# Fitting a nanobody to a DUF5830 family protein

The site on this DUF5830 family protein from Halocatena marina posed a problem of mixed chemistry. Greasy side chains sat among acidic and basic ones, largely on loops, so a binder had to cover nonpolar surface without stranding charges away from water.

Target sequence: MSDDPIEIGVQLLERLEHAELSLAETIDRLETITTHPATTRAILETAQARGIIERDGATVKPVGGRFLQFQSEVITKDGDFTCRRCGSQLSTGYFMRLEAGEHGPFGSTCIRKVTGRE

Starting nanobody: QVKLEESGGGLVQAGRSLRLSCAASEHIDSFQIMGWFRQAPGKERESVAVIFIPGGLTSYADSVKGRFTISRDNAKKTLYLQMNSLKPEDTAVYYCAAKLRSSPNEVSWGQGTQVTVSS

Predicted starting complex, target first:
Amino acid sequence: MSDDPIEIGVQLLERLEHAELSLAETIDRLETITTHPATTRAILETAQARGIIERDGATVKPVGGRFLQFQSEVITKDGDFTCRRCGSQLSTGYFMRLEAGEHGPFGSTCIRKVTGRE
Amino acid sequence: QVKLEESGGGLVQAGRSLRLSCAASEHIDSFQIMGWFRQAPGKERESVAVIFIPGGLTSYADSVKGRFTISRDNAKKTLYLQMNSLKPEDTAVYYCAAKLRSSPNEVSWGQGTQVTVSS
Repeated sequence: MSDDPIEIGVQLLERLEHAELSLAETIDRLETITTHPATTRAILETAQARGIIERDGATVKPVGGRFLQFQSEVITKDGDFTCRRCGSQLSTGYFMRLEAGEHGPFGSTCIRKVTGRE
Repeated sequence: QVKLEESGGGLVQAGRSLRLSCAASEHIDSFQIMGWFRQAPGKERESVAVIFIPGGLTSYADSVKGRFTISRDNAKKTLYLQMNSLKPEDTAVYYCAAKLRSSPNEVSWGQGTQVTVSS
């Protein structure tokens, strides 16, 4: 259970490894946390104010990128899960370990898409 | 061209502390992000600690949280890594790295400084 969707969202954006994303692609990732538009705007504004992302029109550029590729940031758990991004049933869930809490589960394909890790 | 020079490495007994320094050729506020990385023999280089310069947010690898602290001194154009409670597993070459705000696709690297932690 997430106690602070703004902090989870900011930490998610901090961990993005993409060189850049469209605003739509960025919102796709944030919708794994919250579907509330005011919360999504607060996450983006907070992340930008903290220097975690830069915005150029409809383009979002994560600042951290590969600087934040820590070996222990993605964990797996066996169980019975539903992917937060695509809704598929999973026997193995992938989670991002964030300071504000674990974020997931995701399938293996969706976690790679969400983080830009490849 | 950005130059980064690490210093402060050495041989240290487990449980002790060491402070690494990274002298930069540019003012700290010209960077978007700075960080410390390390590479042990036979392993891939990994992030240890980073600082987002505009907002001052710091982030650490799980293996060093609570033991290592990244900081900076703008007047001296220097980034620091305070390493407390050192373990043999921290033995590695430590690198300073940074991205300029003006060149966001380029990472500048220092030459590295060896840290060896004996049991």

All structures here were predicted, and every verdict on binding was computed from them, not measured. Numbering runs sequentially along each chain, without an antibody scheme. At each step a script edited the parent, meaning the best design so far.

## Across the three CDRs

The first step, I33L/F52E, came out behind in the prediction. It reshaped a CDR1 side chain and swapped a CDR2 ring for an acid. Neither the starting design nor the variant docked convincingly, so contacts could not explain the loss.

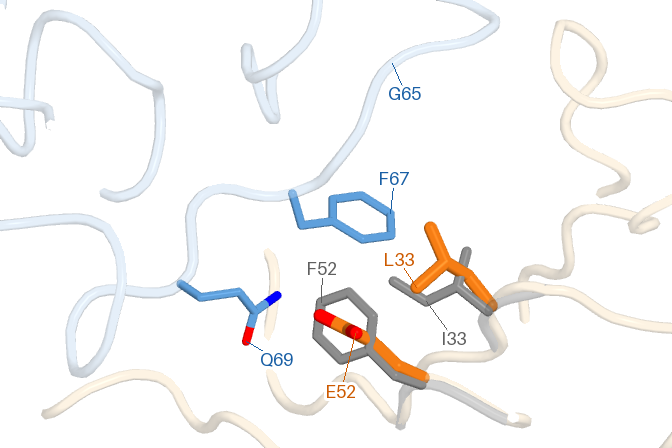
I33L/F52E near target Gly65, Phe67 and Gln69, with the old binder laid onto the new pose (old side chains gray, new ones orange, target residues blue). Each close-up shows one of several predicted models, with close polar atoms joined by dashes; the text follows the consensus of the predictions, so the two can differ.

L57K/R101V also finished behind the parent. It added a positive charge to CDR2 and removed one from CDR3, again with no reliable pose to interpret.

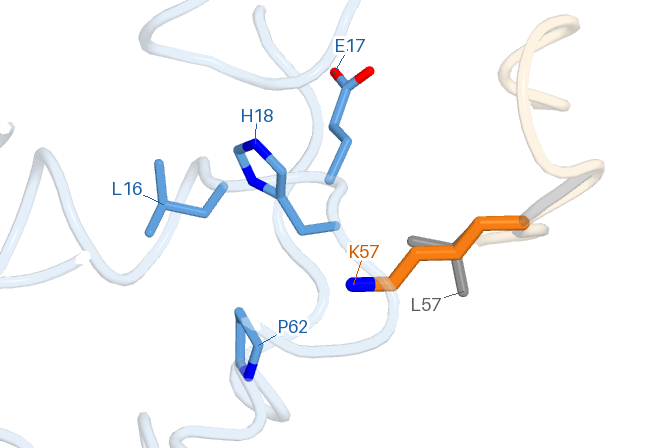
L57K near target Leu16, Glu17, His18 and Pro62, with the old binder laid onto the new pose.

V107I, in CDR3, came out ahead in the prediction and became the parent. A credible pose appeared, with binder Ile107 against target Arg66 and Phe67. The extra carbon plausibly improved its reach toward the aromatic ring.

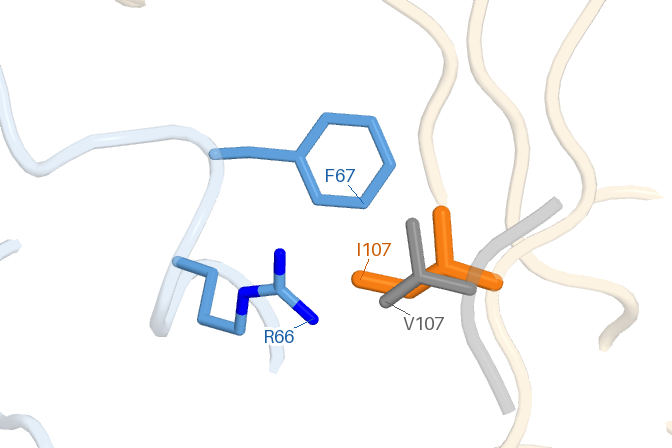
V107I with target Arg66 and Phe67.

## Around target Phe67 and Ile52

G55I/I107R fell far behind, and the pose became uncertain. In the parent, CDR2 Gly55 had only grazed target Arg50. A branched side chain may have strained that turn, or the new arginine may have been unwelcome beside target Arg66 and Phe67.

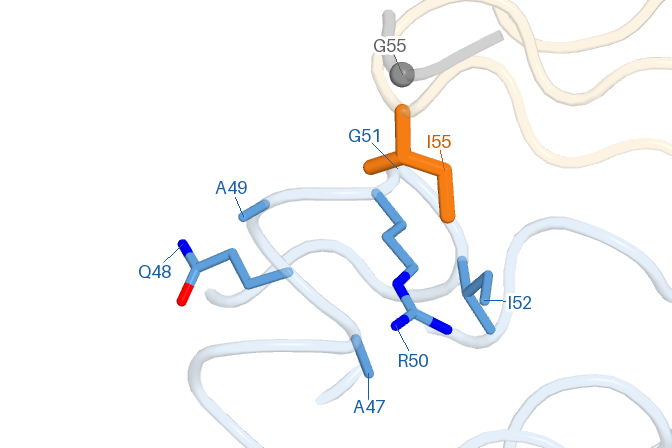
G55I with target Ala47 through Ile52, the variant laid onto the parent's pose.

The prediction put I33V/I107V behind. Binder Ile33 had rested on target Val63 and Phe67, and with both isoleucines shortened, no dependable pose remained. Undoing the earlier gain at 107 could have been enough, so the effect of Val33 stayed unknown.

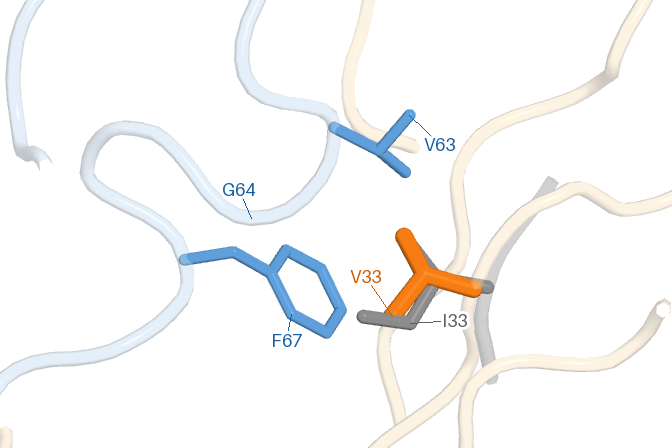
I33V with target Val63, Gly64 and Phe67.

V50M/G55W came out far behind and lost the defined pose. CDR2 Val50 had nestled among target Phe67, Leu68 and Phe70. The longer methionine may have overfilled that space, though replacing binder Gly55 with tryptophan was equally suspect.

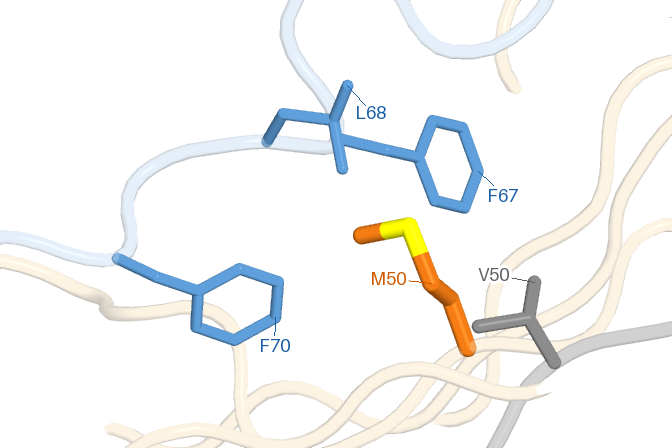
V50M with target Phe67, Leu68 and Phe70.

Q32G/A98K trailed the parent by a wide margin, with no trustworthy docking. CDR1 Gln32 had hydrogen-bonded to target Glu54 and leaned on target Val63, while CDR3 Ala98 brushed target Phe67. Either stripping the first side chain or putting a long, charged one at the second could have been responsible.

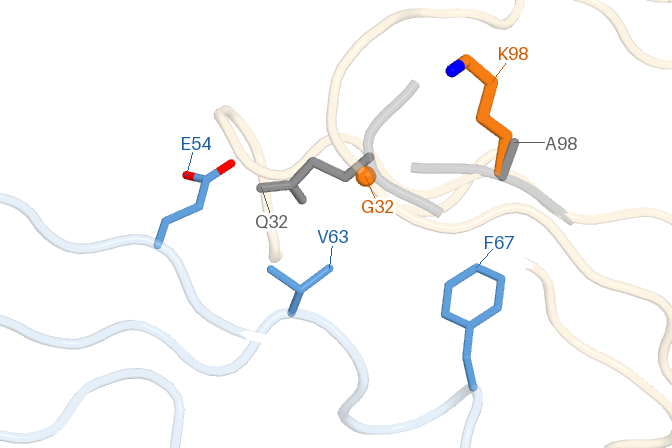
Q32G/A98K with target Glu54, Val63 and Phe67, the variant laid onto the parent's pose.

G35P/L57D landed far behind as well, its placement unresolved. Binder Gly35 had lain at the edge of target Phe67, and binder Leu57 against target Ile52. Proline could have distorted the strand leaving CDR1, and aspartate was a poor chemical match for an isoleucine.

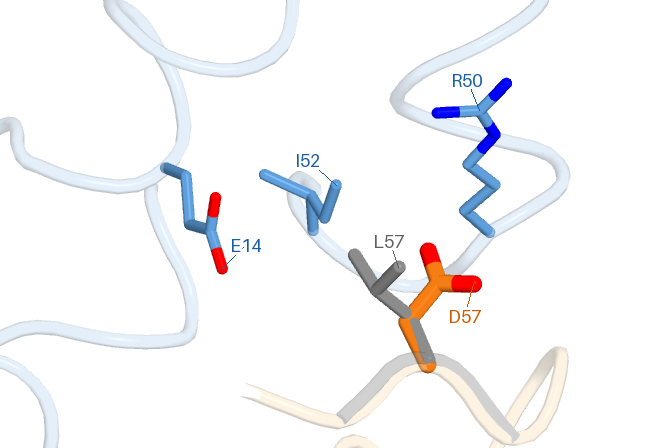
L57D with target Glu14, Arg50 and Ile52, the variant laid onto the parent's pose.

With I33L/F52T, the prediction dropped far behind. Binder Phe52 had spanned target Glu14, Ile52, Val63, Gly64 and Leu68, more surface than threonine could likely cover. No reliable pose survived, although the altered branching at binder position 33 may have shared the blame.

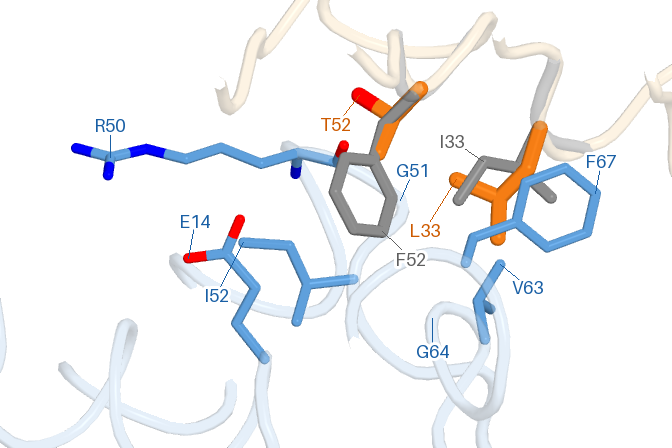
I33L/F52T with target Glu14, Arg50, Gly51, Ile52, Val63, Gly64 and Phe67, the variant laid onto the parent's pose.

L57F/K99A came out about level, so the parent stayed. Binder Phe57 kept the contact with target Ile52 and added target Arg50. In CDR3, Ala99 still touched target Phe67 but lacked the lysine's hydrogen bond to the target Val63 backbone. Binder Gln32 and Phe52 picked up target Gly51, while binder Ile33 left target Val63 and binder Phe52 left target Leu68. Gains and losses apparently cancelled.

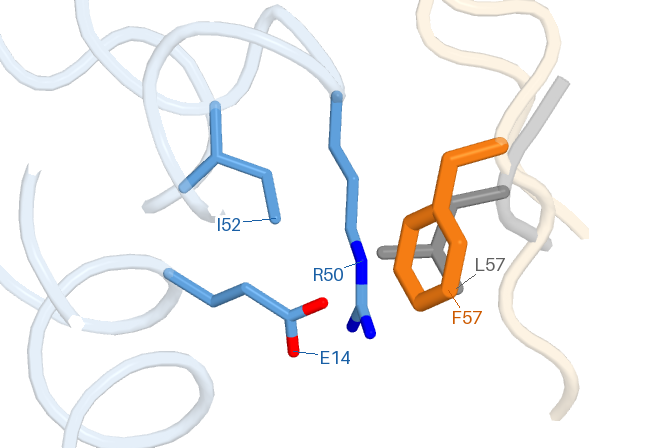
L57F with target Glu14, Arg50 and Ile52.

F52I/I107Q ended far behind, without a convincing pose. It removed the broad CDR2 ring and made the binder's contact with target Arg66 and Phe67 polar. Both edits plausibly cost nonpolar packing.

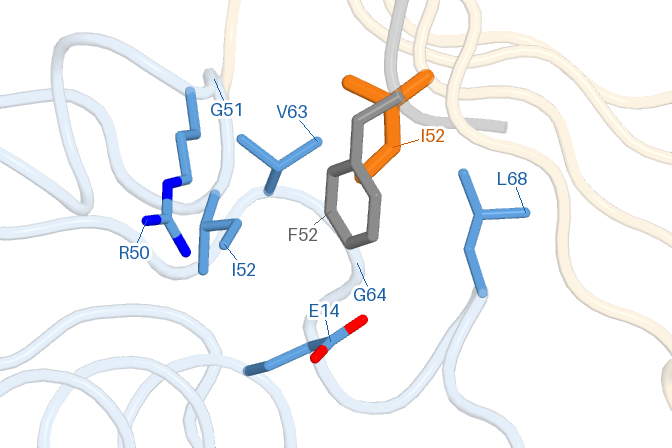
F52I with target Glu14, Arg50, Gly51, Ile52, Val63, Gly64 and Leu68.

M34W/A97F, too, came out far behind in the prediction. Binder Met34 had skimmed target Phe67, and binder Ala97 had sat against it. The pose became doubtful, perhaps because the large rings crowded that phenylalanine or the nanobody's own core.

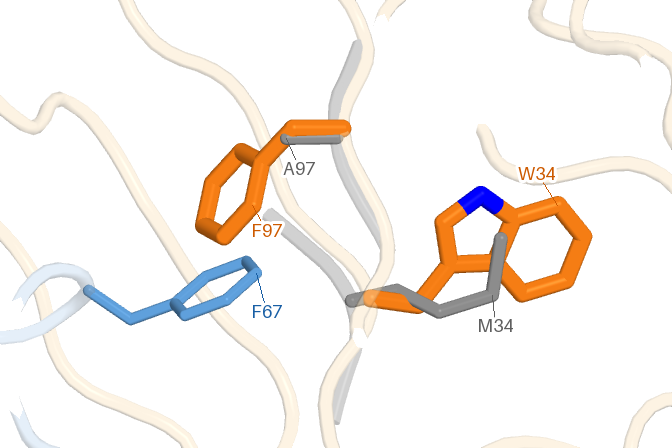
M34W/A97F with target Phe67, the variant laid onto the parent's pose.

## CDR1 and CDR2 near the target's charged residues

Q32L/L57V came out far ahead and became the parent. Binder Leu32 lay against target Glu54 in place of the glutamine's hydrogen bond, and binder position 57 shifted from target Ile52 to Arg50. Meanwhile, CDR3 Arg101 formed a salt bridge with target Glu54. Leucine may have freed the acid for a charged partner, but neither edit was tested alone.

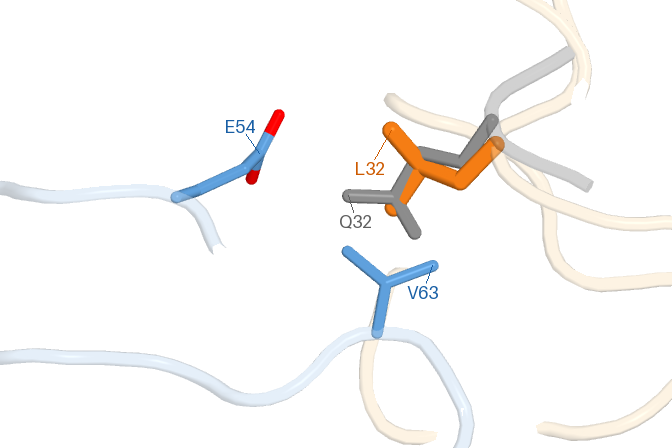
Q32L with target Glu54 and Val63.

I33F/N105L slipped far behind this new parent and had no clear pose. Binder Ile33 had fitted against target Val63 and Phe67, where a ring may have been too bulky. CDR3 Asn105 had only grazed target Ala19, but leucine there could have changed the loop's shape.

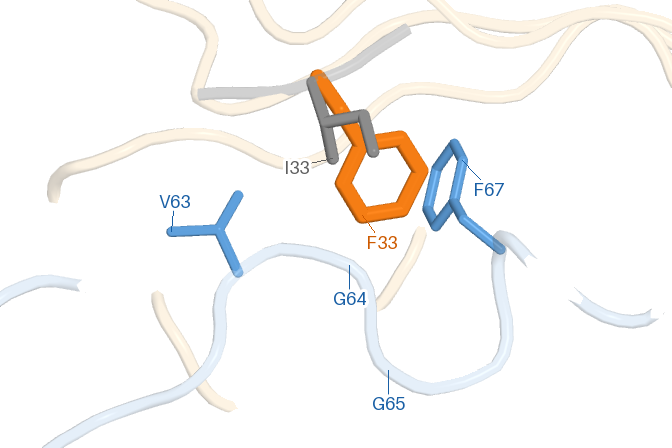
I33F with target Val63, Gly64, Gly65 and Phe67, the variant laid onto the parent's pose.

The prediction placed F52Y/P54A ahead, and both edits were carried forward. Binder Tyr52 hydrogen-bonded to target Glu14 while still packing against it and target Ile52 and Val63. The ring gained target Gly51 and gave up target Gly64 and Leu68. Binder Ala54 touched target Gly51 more lightly than proline had. A hydroxyl answering the acid was an attractive explanation, though removing proline may also have relaxed CDR2.

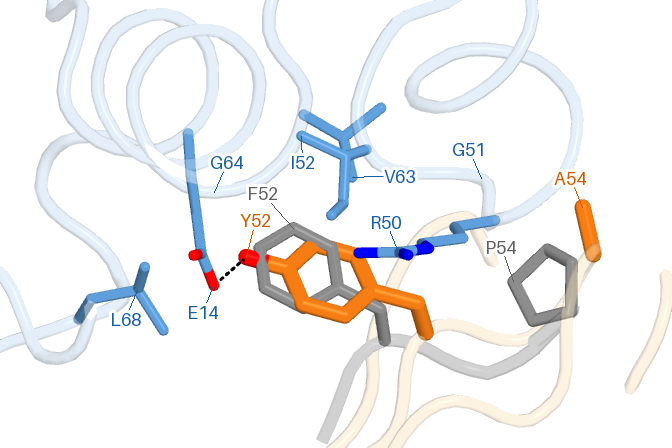
F52Y/P54A with target Glu14, Arg50, Gly51, Ile52, Val63, Gly64 and Leu68.

## CDR2 and the base of CDR3

V57R came out behind. Where valine had packed against target Arg50, arginine reached target Ile52 and made a salt bridge with target Glu14. Binder Ile107 picked up target Arg66, but framework Ser47 lost its packing against target Gln69. The new ion pair apparently did not repay the rearrangement or the cost of ordering a long side chain.

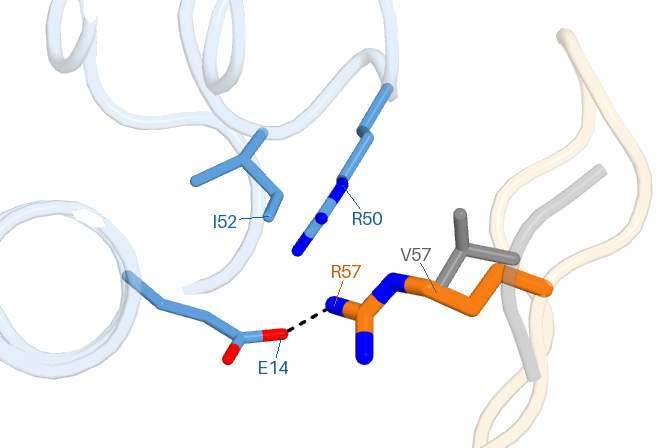
V57R with target Glu14, Arg50 and Ile52.

V50I/Y52N finished far behind, with its docking in doubt. It enlarged the binder residue among target Phe67, Leu68 and Phe70 and removed the ring whose hydroxyl had reached target Glu14. Either could have unsettled CDR2.

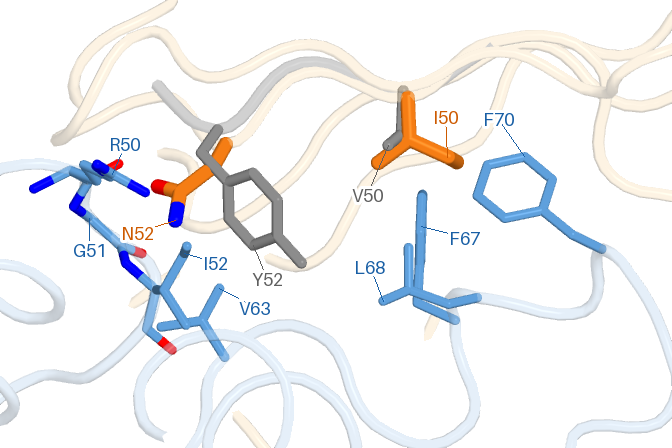
V50I/Y52N with target Arg50, Gly51, Ile52, Val63, Phe67, Leu68 and Phe70, the variant laid onto the parent's pose.

Y52T on its own came out far behind in the prediction. Threonine hydrogen-bonded to the target Arg50 backbone and kept target Gly51, but lost target Glu14, Ile52 and Val63. Binder Ser47 also stopped packing against target Gln69. This isolated edit suggested that a short polar side chain could not replace the ring, consistent with the earlier paired edits here.

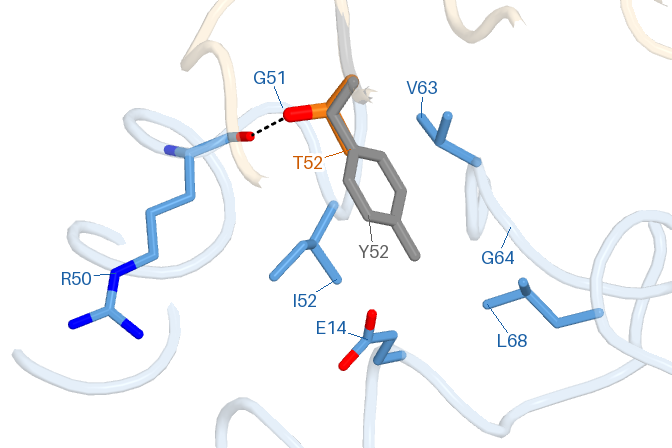
Y52T with target Glu14, Arg50, Gly51, Ile52, Val63, Gly64 and Leu68.

A97G drew roughly level with the parent and was not kept. Without its methyl group, binder position 97 only brushed target Phe67, so that small contact seemed to contribute little.

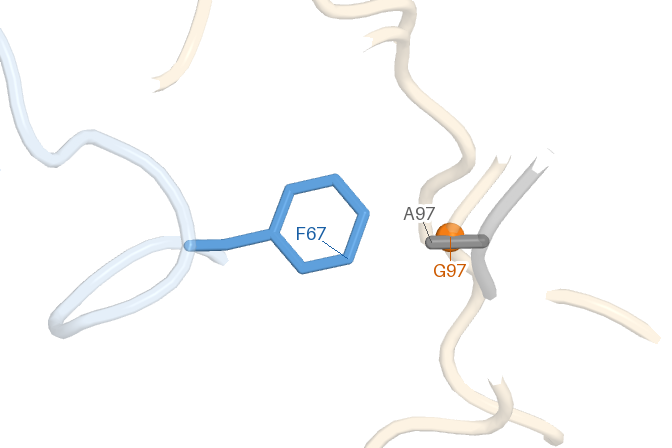
A97G with target Phe67.

## What this target wants

The best design carried Q32L/F52Y/P54A/L57V/V107I. It came out far ahead of the start in the prediction, with a moderately confident interface.

Final nanobody: QVKLEESGGGLVQAGRSLRLSCAASEHIDSFLIMGWFRQAPGKERESVAVIYIAGGVTSYADSVKGRFTISRDNAKKTLYLQMNSLKPEDTAVYYCAAKLRSSPNEISWGQGTQVTVSS

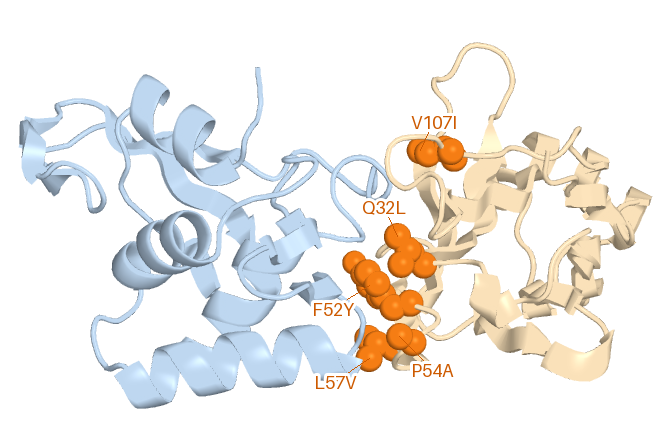
The whole final complex, with the target pale blue, the binder pale orange and side chains that differ from the start as orange spheres.

The predictions favored a close, mostly nonpolar fit around target Phe67, supplied by binder Ile33, Phe37, Val50, Ala97, Lys99 and Ile107. Isoleucine beat valine at 107, while alanine and glycine served similarly at 97. Binder Ser47, Val50, Ser59 and Ala61 covered target Phe70.

At binder position 52 they favored an aromatic ring over target Ile52 and Val63, with tyrosine also bonding to target Glu14. Leucine at 32 and valine at 57 were favored as a pair. Binder Arg101 and Lys65 formed salt bridges with target Glu54 and Glu99, and binder Ser47 and Lys99 bonded to the target backbone, though none of these was tested alone.

The clearest things to avoid were a small polar residue at binder position 52 and arginine at 57, even with its salt bridge. Paired edits argued more tentatively against extra bulk around target Phe67, polar residues at binder position 107 and large replacements for binder Gly55.